# Mutating a nanobody against HypA/HybF

The target was the hydrogenase nickel incorporation protein HypA/HybF from Bacillales.

Target sequence: MHEVSLIYEVLVHVEQASRQEGMDKVTTIKLTIGNQMMVMPEALQFAFDTLRKEPAAEAELKWEIVEGNDFYIDYIEGEEASD

Starting nanobody, numbered sequentially along its chain: QVQLVESGGGLVQAGGSLRLSCAASGRTFSNYMMGWFRQAPGKEREIVGAIRRRSGSTYYADSVRGRVTISRDYAQNTVYLQMNSLKPEDTAVYYCAAGRKYVINLDNFEEFVDYWGQGTQVTVSS

Structure prediction before any mutation:
């Protein structure tokens, strides 16, 4: 499924970033999605809910639709280990 | 709240070097991405570079790549901009910036800046 493959790659990147930056818990993942990517928002959310795991098990997925065929993570937010 | 205070600006000859410092006050300096921006008279503010909060990964704008280095000292709550081979076009007010979000594309960092310093003037004479 197109959305499943996209979310899998997002979660791999998020896990790597959280490790590098010391986030025990990821709270937000923000995407930019080109309107030519043919992404269905409900299918994307379902894939995310199905595949998410620590550190992003409780993260909120957000997105913005833009013109074009880009797909990328804008930013993530998370909680630090010491706090 | 975070307060950012730049220092180290001044007059320098073309070809010279200068190190700017940005002292951060407040808790949790280690939780912020840090960056340097500059604005010449009559021009839009532009990114010089940025450094991630923990990994220390850096980004530099094409106009300065190879001539600048950003580093940070977590014990002193300070970020530095080392500038070498300075050119008259580097003349600008330089601003320190901080943001909490982990921004994937660092060239977009300006959108996500939470705190700005007041700036320090760098003037490069020919």
């Amino acid at each position: 499924m197109h959305e499943v493959s996209l979310i899998y790659e997002v979660l791999v990147h998020v896990e790597q970033a959280s490790r590098q930056e010391g986030m025990d818990k990821v709270t937000t993942i923000k995407l930019t999605i080109g309107n030519q990517m043919m992404v269905m928002p409900e299918a994307l959310q379902f894939a995310f809910d199905t595949l998410r795991k620590e550190p992003a098990a409780e993260a909120e997925l957000k997105w913005e639709i833009v013109e074009g065929n880009d797909f990328y993570i804008d930013y993530i937010e998370g909680e630090e280990a010491s706090d | 709240q975070v307060q950012l205070v730049e220092s180290g600006g001044g007059l320098v000859q073309a070809g010279g070097s200068l190190r700017l410092s940005c002292a951060a006050s407040g808790r949790t300096f280690s939780n912020y991405m840090m960056g340097w921006f500059r604005q010449a008279p009559g021009k839009e503010r532009e990114i010089v570079g940025a450094i991630r909060r923990r990994s220390g990964s850096t980004y530099y704008a094409d106009s300065v790549r190879g001539r600048v280095t950003i580093s940070r000292d977590y014990a002193q709550n300070t970020v530095y901009l080392q500038m070498n081979s300075l050119k008259p076009e580097d003349t600008a007010v330089y601003y320190c910036a901080a943001g909490r979000k982990y921004v994937i594309n660092l060239d977009n960092f300006e959108e996500f800046v939470d705190y700005w310093g007041q700036g320090t003037q760098v003037t490069v004479s020919s």

All structures and binding outcomes described here were predicted by computation, and none was measured in an experiment.

## Candidate 1: Tyr102 to Arg

Changing Tyr102 to Arg in the binder's CDR3 loop was computed to be unfavorable. The tyrosine had rested against target Ala17, Glu21, Met23 and Ile76, with a backbone-to-backbone hydrogen bond to Ile76. With arginine, no reliable complex was predicted. A flexible, charged side chain probably suited this partly nonpolar patch less well than a ring. The starting sequence remained the working design.

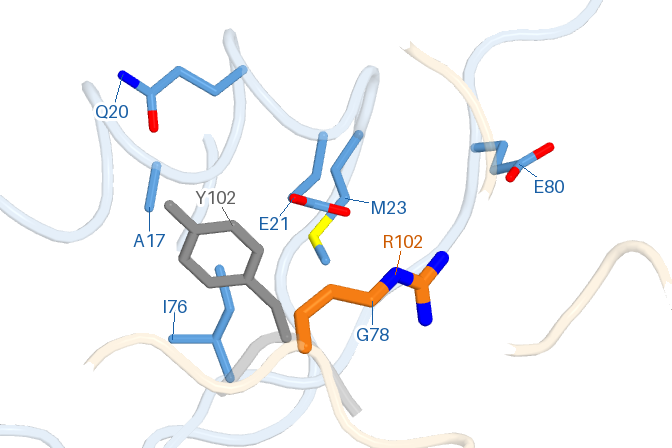
Binder Tyr102 (gray) to Arg (orange), with target residues in blue, including Ala17, Glu21, Met23 and Ile76. These views use one predicted model apiece and draw its polar contacts as dashes; the text counts only contacts that most of the models share.

## Candidate 2: Arg52 to Asn and Phe112 to Ser

Arg52 to Asn in CDR2, paired with Phe112 to Ser in CDR3, was computed to be unfavorable. Arg52 had lain against target Glu21 and Phe112 against target Tyr75, whereas the mutant could not be placed with confidence. Both replacements were smaller and may have given up useful packing, although their effects could not be separated.

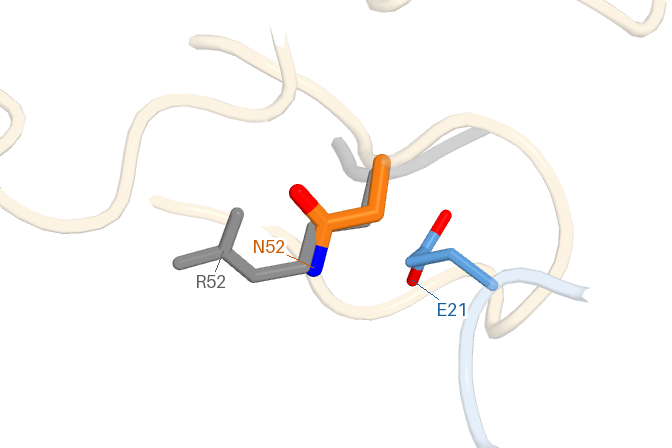
Binder Arg52 to Asn, beside target Glu21.

## Candidate 3: Asn31 to Arg and Ser55 to Gln

Together, Asn31 to Arg in CDR1 and Ser55 to Gln in CDR2 were computed to be roughly neutral. Asn31 had packed against target Glu80, while arginine only grazed Glu80, Ser82 and Asp83. Ser55 had hydrogen-bonded to target Glu21 through both backbone and side chain, and glutamine traded that for contact with target Gln20. The contacts did not explain why those losses cost so little. Neither mutation was kept.

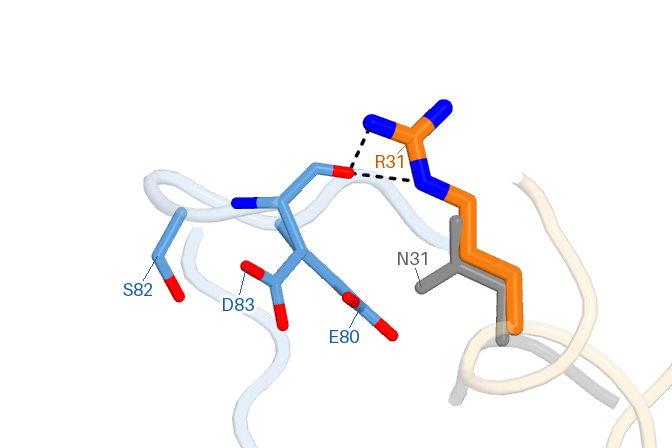
Binder Asn31 to Arg, near target Glu80, Ser82 and Asp83.

## Candidate 4: Val103 to Asp

For Val103 to Asp in CDR3, the computed effect was unfavorable. Valine had only brushed target Asp74 and Tyr75, yet aspartate left the binder without a dependable predicted position. Repulsion from Asp74 was one possible cause. Another was that aspartate supports an extended backbone less well than valine does.

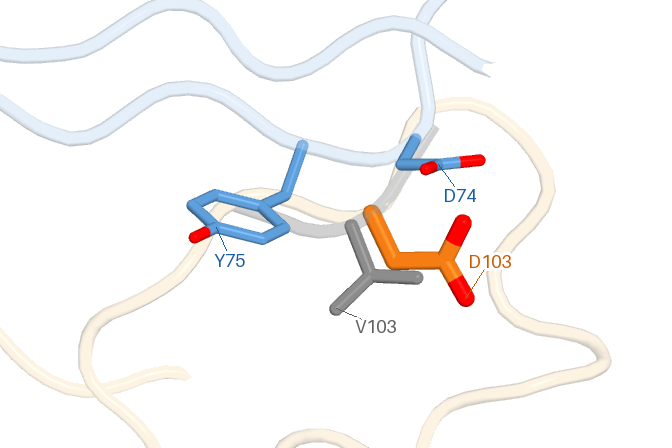
Binder Val103 to Asp, next to target Asp74 and Tyr75.

## Candidate 5: Asn31 to Arg and Arg53 to His

Combining Asn31 to Arg in CDR1 with Arg53 to His in CDR2 was computed to be favorable, and both entered the working design. Arg31 preserved the packing against target Glu80 and added a salt bridge to Asp83, matching a positive charge to the target's acidic tail.

Arg53 had formed salt bridges with target Glu21 and Glu80, hydrogen-bonded with Glu21 and contacted Met23, while histidine merely skimmed Glu21. The new bridge from Arg31 may have helped, but neither mutation was tested alone, and the contacts did not show why so much could be surrendered at position 53.

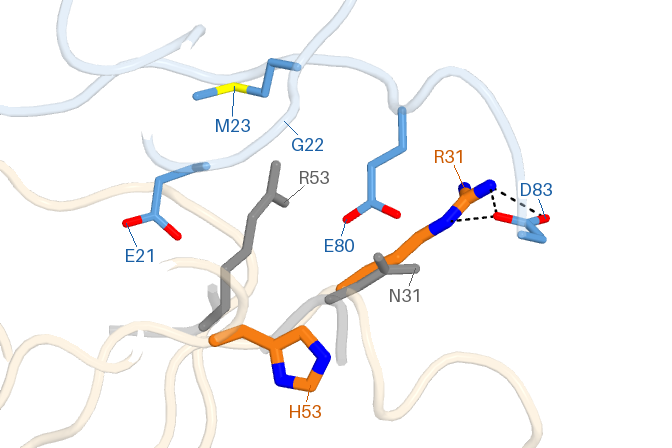
Binder Arg53 to His and Asn31 to Arg, with target Glu21, Met23, Glu80 and Asp83.

## Candidate 6: Arg31 to His and Lys101 to Ile

Arg31 to His in CDR1 with Lys101 to Ile in CDR3 was computed to be strongly unfavorable. Arg31 had paired with target Asp83, and Lys101 had lain along target Tyr75 while forming a salt bridge with Glu77. No trustworthy arrangement emerged for the mutant. Removing positive charges that faced acidic residues was a likely cause, though the share of each was unknown.

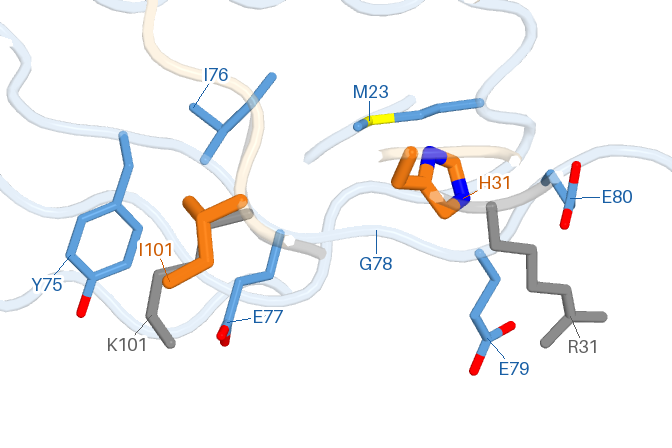
Binder Arg31 to His and Lys101 to Ile, with target residues including Tyr75, Glu77 and Glu80.

## Candidate 7: His53 to Tyr and Tyr102 to Pro

The computed result of His53 to Tyr in CDR2 plus Tyr102 to Pro in CDR3 was highly unfavorable. His53 had made only glancing contact with target Glu21, but Tyr102 had packed against Glu21, Met23 and Ile76. The mutant's placement was uncertain. Proline lacks both an aromatic ring and a backbone amide hydrogen, so it may have disrupted the packing and the backbone bond to Ile76. Tyr53 could also have contributed.

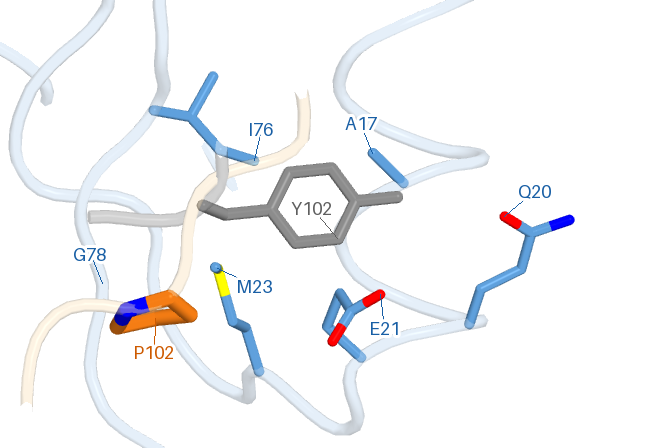
Binder Tyr102 to Pro, among target residues including Ala17, Glu21, Met23 and Ile76.

## Candidate 8: Tyr102 to His

On its own, Tyr102 to His in CDR3 was computed to be about neutral. Histidine reproduced the tyrosine's contacts with target Glu21, Met23 and Ile76, including the backbone hydrogen bond. This suggested that a smaller ring, also flat and able to form hydrogen bonds, could serve here. The working design retained tyrosine.

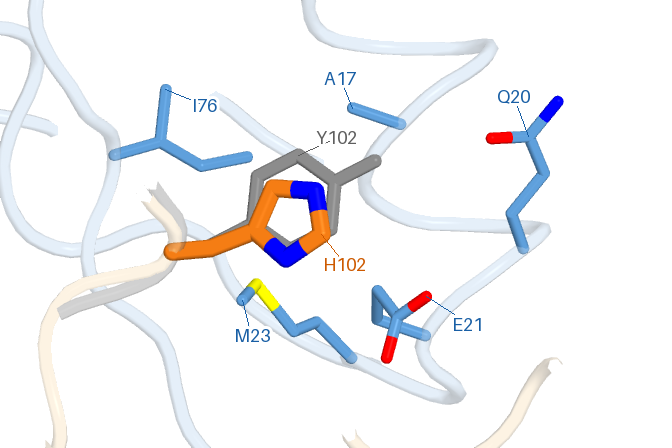
Binder Tyr102 to His, with target Ala17, Gln20, Glu21, Met23 and Ile76.

## Candidate 9: Ile104 to Asn

Ile104 to Asn in CDR3 was computed to be favorable and was carried forward. Isoleucine had packed against target Ile73 and Asp74, its backbone bonded to that of Asp74. Asparagine kept that bond and the Ile73 contact, and added hydrogen bonds to His13 in the target's helix and to the backbone of Ile73. Its amide apparently satisfied polar groups that a hydrocarbon could not, outweighing the loss of contact between binder Tyr102 and target Met23.

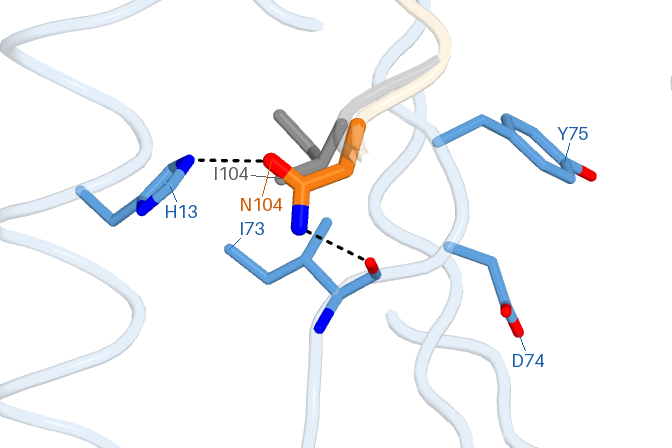
Binder Ile104 to Asn, with target His13, Ile73, Asp74 and Tyr75.

## Candidate 10: Arg100 to Lys

Mutating Arg100 to Lys in CDR3 was computed to be unfavorable. In the working design, arginine leaned on target Tyr75 and Glu77, while lysine found no lasting partner. Since the charge was unchanged, the difference probably lay in arginine's longer reach or its flat guanidinium group.

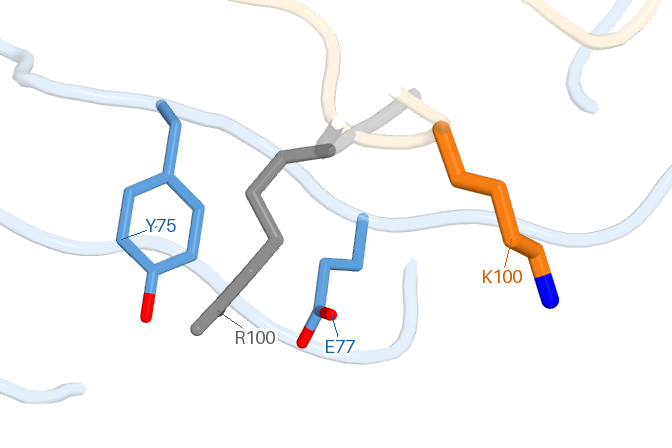
Binder Arg100 to Lys, near target Tyr75 and Glu77.

## Candidate 11: Arg100 to Tyr and Val103 to Phe

The CDR3 mutations Arg100 to Tyr and Val103 to Phe were jointly computed to be unfavorable. Tyr100 lost the arginine's contacts with target Tyr75 and Glu77. Phe103 grazed only Asp74, where valine had also brushed Tyr75.

Nearby, binder Asn104 lost its hold on target Ile73 and its backbone bond to Asp74. Gains between binder Arg31 and target Glu80, and between binder Tyr102 and target Met23, did not compensate. The new rings may have shifted the loop away from the target strand.

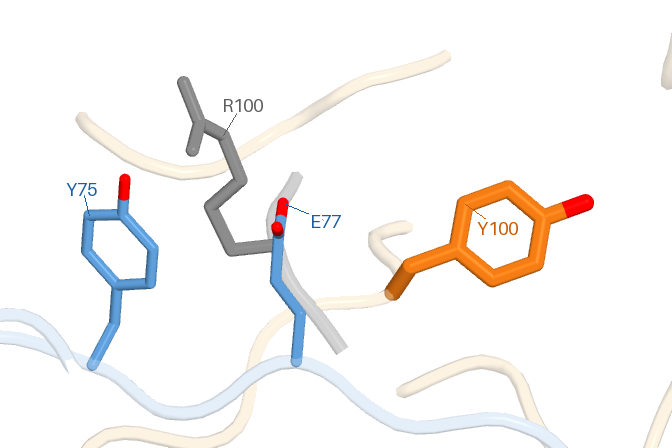
Binder Arg100 to Tyr, near target Tyr75 and Glu77.

## Candidate 12: Arg54 to Lys and Phe112 to Tyr

A favorable effect was computed for Arg54 to Lys in CDR2 with Phe112 to Tyr in CDR3, and both joined the working design. Lys54 kept the packing and backbone hydrogen bond to target Glu21 but lacked the arginine's salt bridge to Glu80. Tyr112 stayed against target Tyr75 without the phenylalanine's contact with Asp74. Binder Asn104 also lost its hydrogen bond to target Ile73. With only losses visible, the contacts did not explain the gain.

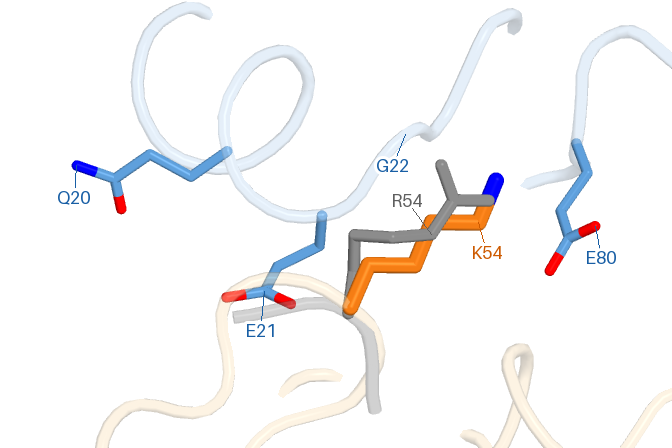
Binder Arg54 to Lys, with target Gln20, Glu21, Gly22 and Glu80.

## Candidate 13: Arg31 to Tyr and Tyr102 to Gly

Arg31 to Tyr in CDR1 alongside Tyr102 to Gly in CDR3 was computed to be very unfavorable. Arg31 had engaged target Glu80 and Asp83, and Tyr102 had covered Ala17, Glu21 and Ile76. The mutant yielded no convincing complex. Losing the charge, losing the ring or loosening the loop with glycine could each have played a part.

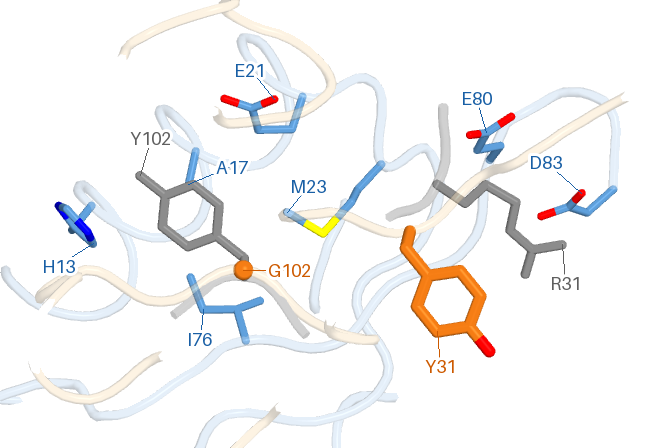
Binder Tyr102 to Gly and Arg31 to Tyr, overlaid on the earlier design's pose, with target residues including Ala17, Glu21, Ile76, Glu80 and Asp83.

## Candidate 14: Arg31 to Lys

The single CDR1 mutation Arg31 to Lys was computed to be unfavorable. Lysine packed against target Asp83 and maintained the salt bridge there, but no longer lay against Glu80. Positive charge alone therefore seemed insufficient, perhaps because arginine's broader end could span both acidic residues.

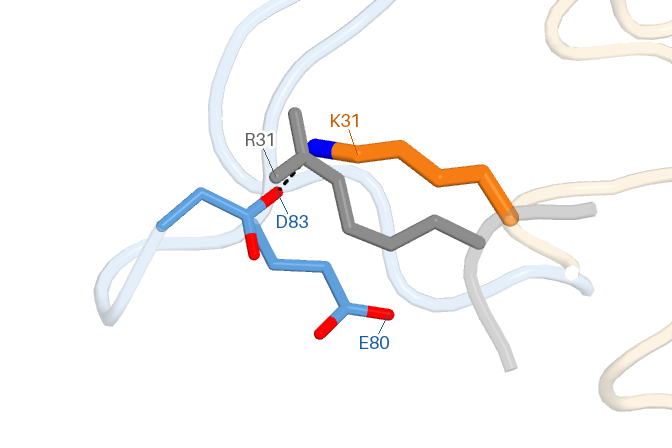
Binder Arg31 to Lys, beside target Glu80 and Asp83.

## Candidate 15: Lys54 to Ile and Tyr102 to Phe

Lys54 to Ile in CDR2 and Tyr102 to Phe in CDR3 were together computed to be strongly unfavorable. Ile54 retained the lysine's interactions with target Glu21, and Phe102 kept the tyrosine's contacts while adding target Met23. Binder Asn104 even regained its hydrogen bond to target Ile73. These contacts left the penalty unexplained. The missing charge near an acidic surface, or the missing hydroxyl, may have mattered.

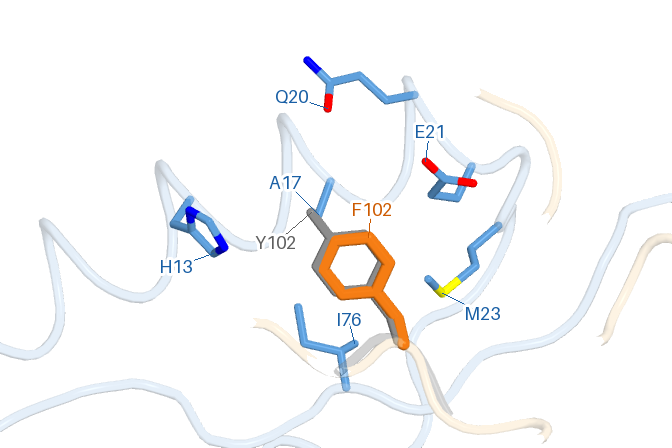
Binder Tyr102 to Phe, among target residues including Ala17, Glu21, Met23 and Ile76.

## Candidate 16: Arg31 to Glu

Reversing a CDR1 charge through Arg31 to Glu was computed to be highly unfavorable. Arginine had contacted target Glu80 and Asp83, whereas glutamate made no persistent contact, presumably because those residues repelled it. Binder Lys101 also lost its packing against target Tyr75 and Glu77 and its salt bridge to the latter. Binder Arg100 picked up that packing and His53 hydrogen-bonded to target Glu80, without offsetting the damage.

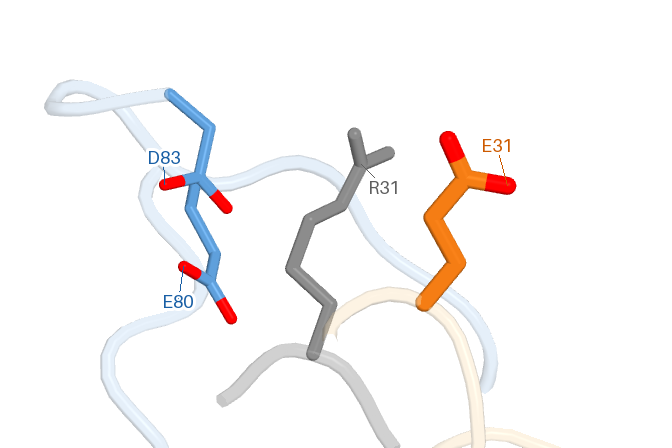
Binder Arg31 to Glu, beside target Glu80 and Asp83.

## The final design

Candidate 12 was the best design overall, computed to be far more favorable than the start, and its interface was predicted with confidence. It carried Asn31 to Arg, Arg53 to His, Arg54 to Lys, Ile104 to Asn and Phe112 to Tyr.

Final sequence: QVQLVESGGGLVQAGGSLRLSCAASGRTFSRYMMGWFRQAPGKEREIVGAIRHKSGSTYYADSVRGRVTISRDYAQNTVYLQMNSLKPEDTAVYYCAAGRKYVNNLDNFEEYVDYWGQGTQVTVSS

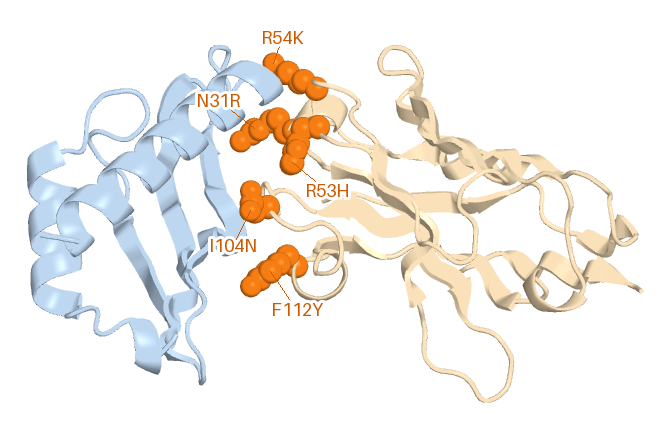
The final complex, with the target in pale blue, the binder in pale orange and side chains differing from the start as orange spheres.

## What this target wanted from a binder

The predictions favored a CDR3 running along the target strand, with binder positions 102 and 104 bonded backbone to backbone with target Ile76 and Asp74. Position 102 suited a ring with a polar group, tyrosine or histidine, and position 104 suited an asparagine that reached target His13. Around target Tyr75 and Glu77, the favored binder kept arginine at 100, lysine at 101 and an aromatic residue at 112, although the evidence for 101 and 112 came from paired mutations.

Facing the target's acidic tail, the predictions preferred arginine at binder position 31 over lysine, and far over glutamate. In CDR2, the best model held target Glu21 through Arg52 packing, backbone hydrogen bonds from positions 53 to 55 and the Ser55 hydroxyl, with a positive side chain retained at 54.

The predictions argued against acidic residues at binder positions 31 and 103, and against arginine at 102. Less directly, through paired mutations, they disfavored proline or glycine at 102, rings at both 100 and 103, and isoleucine at 54 combined with phenylalanine at 102.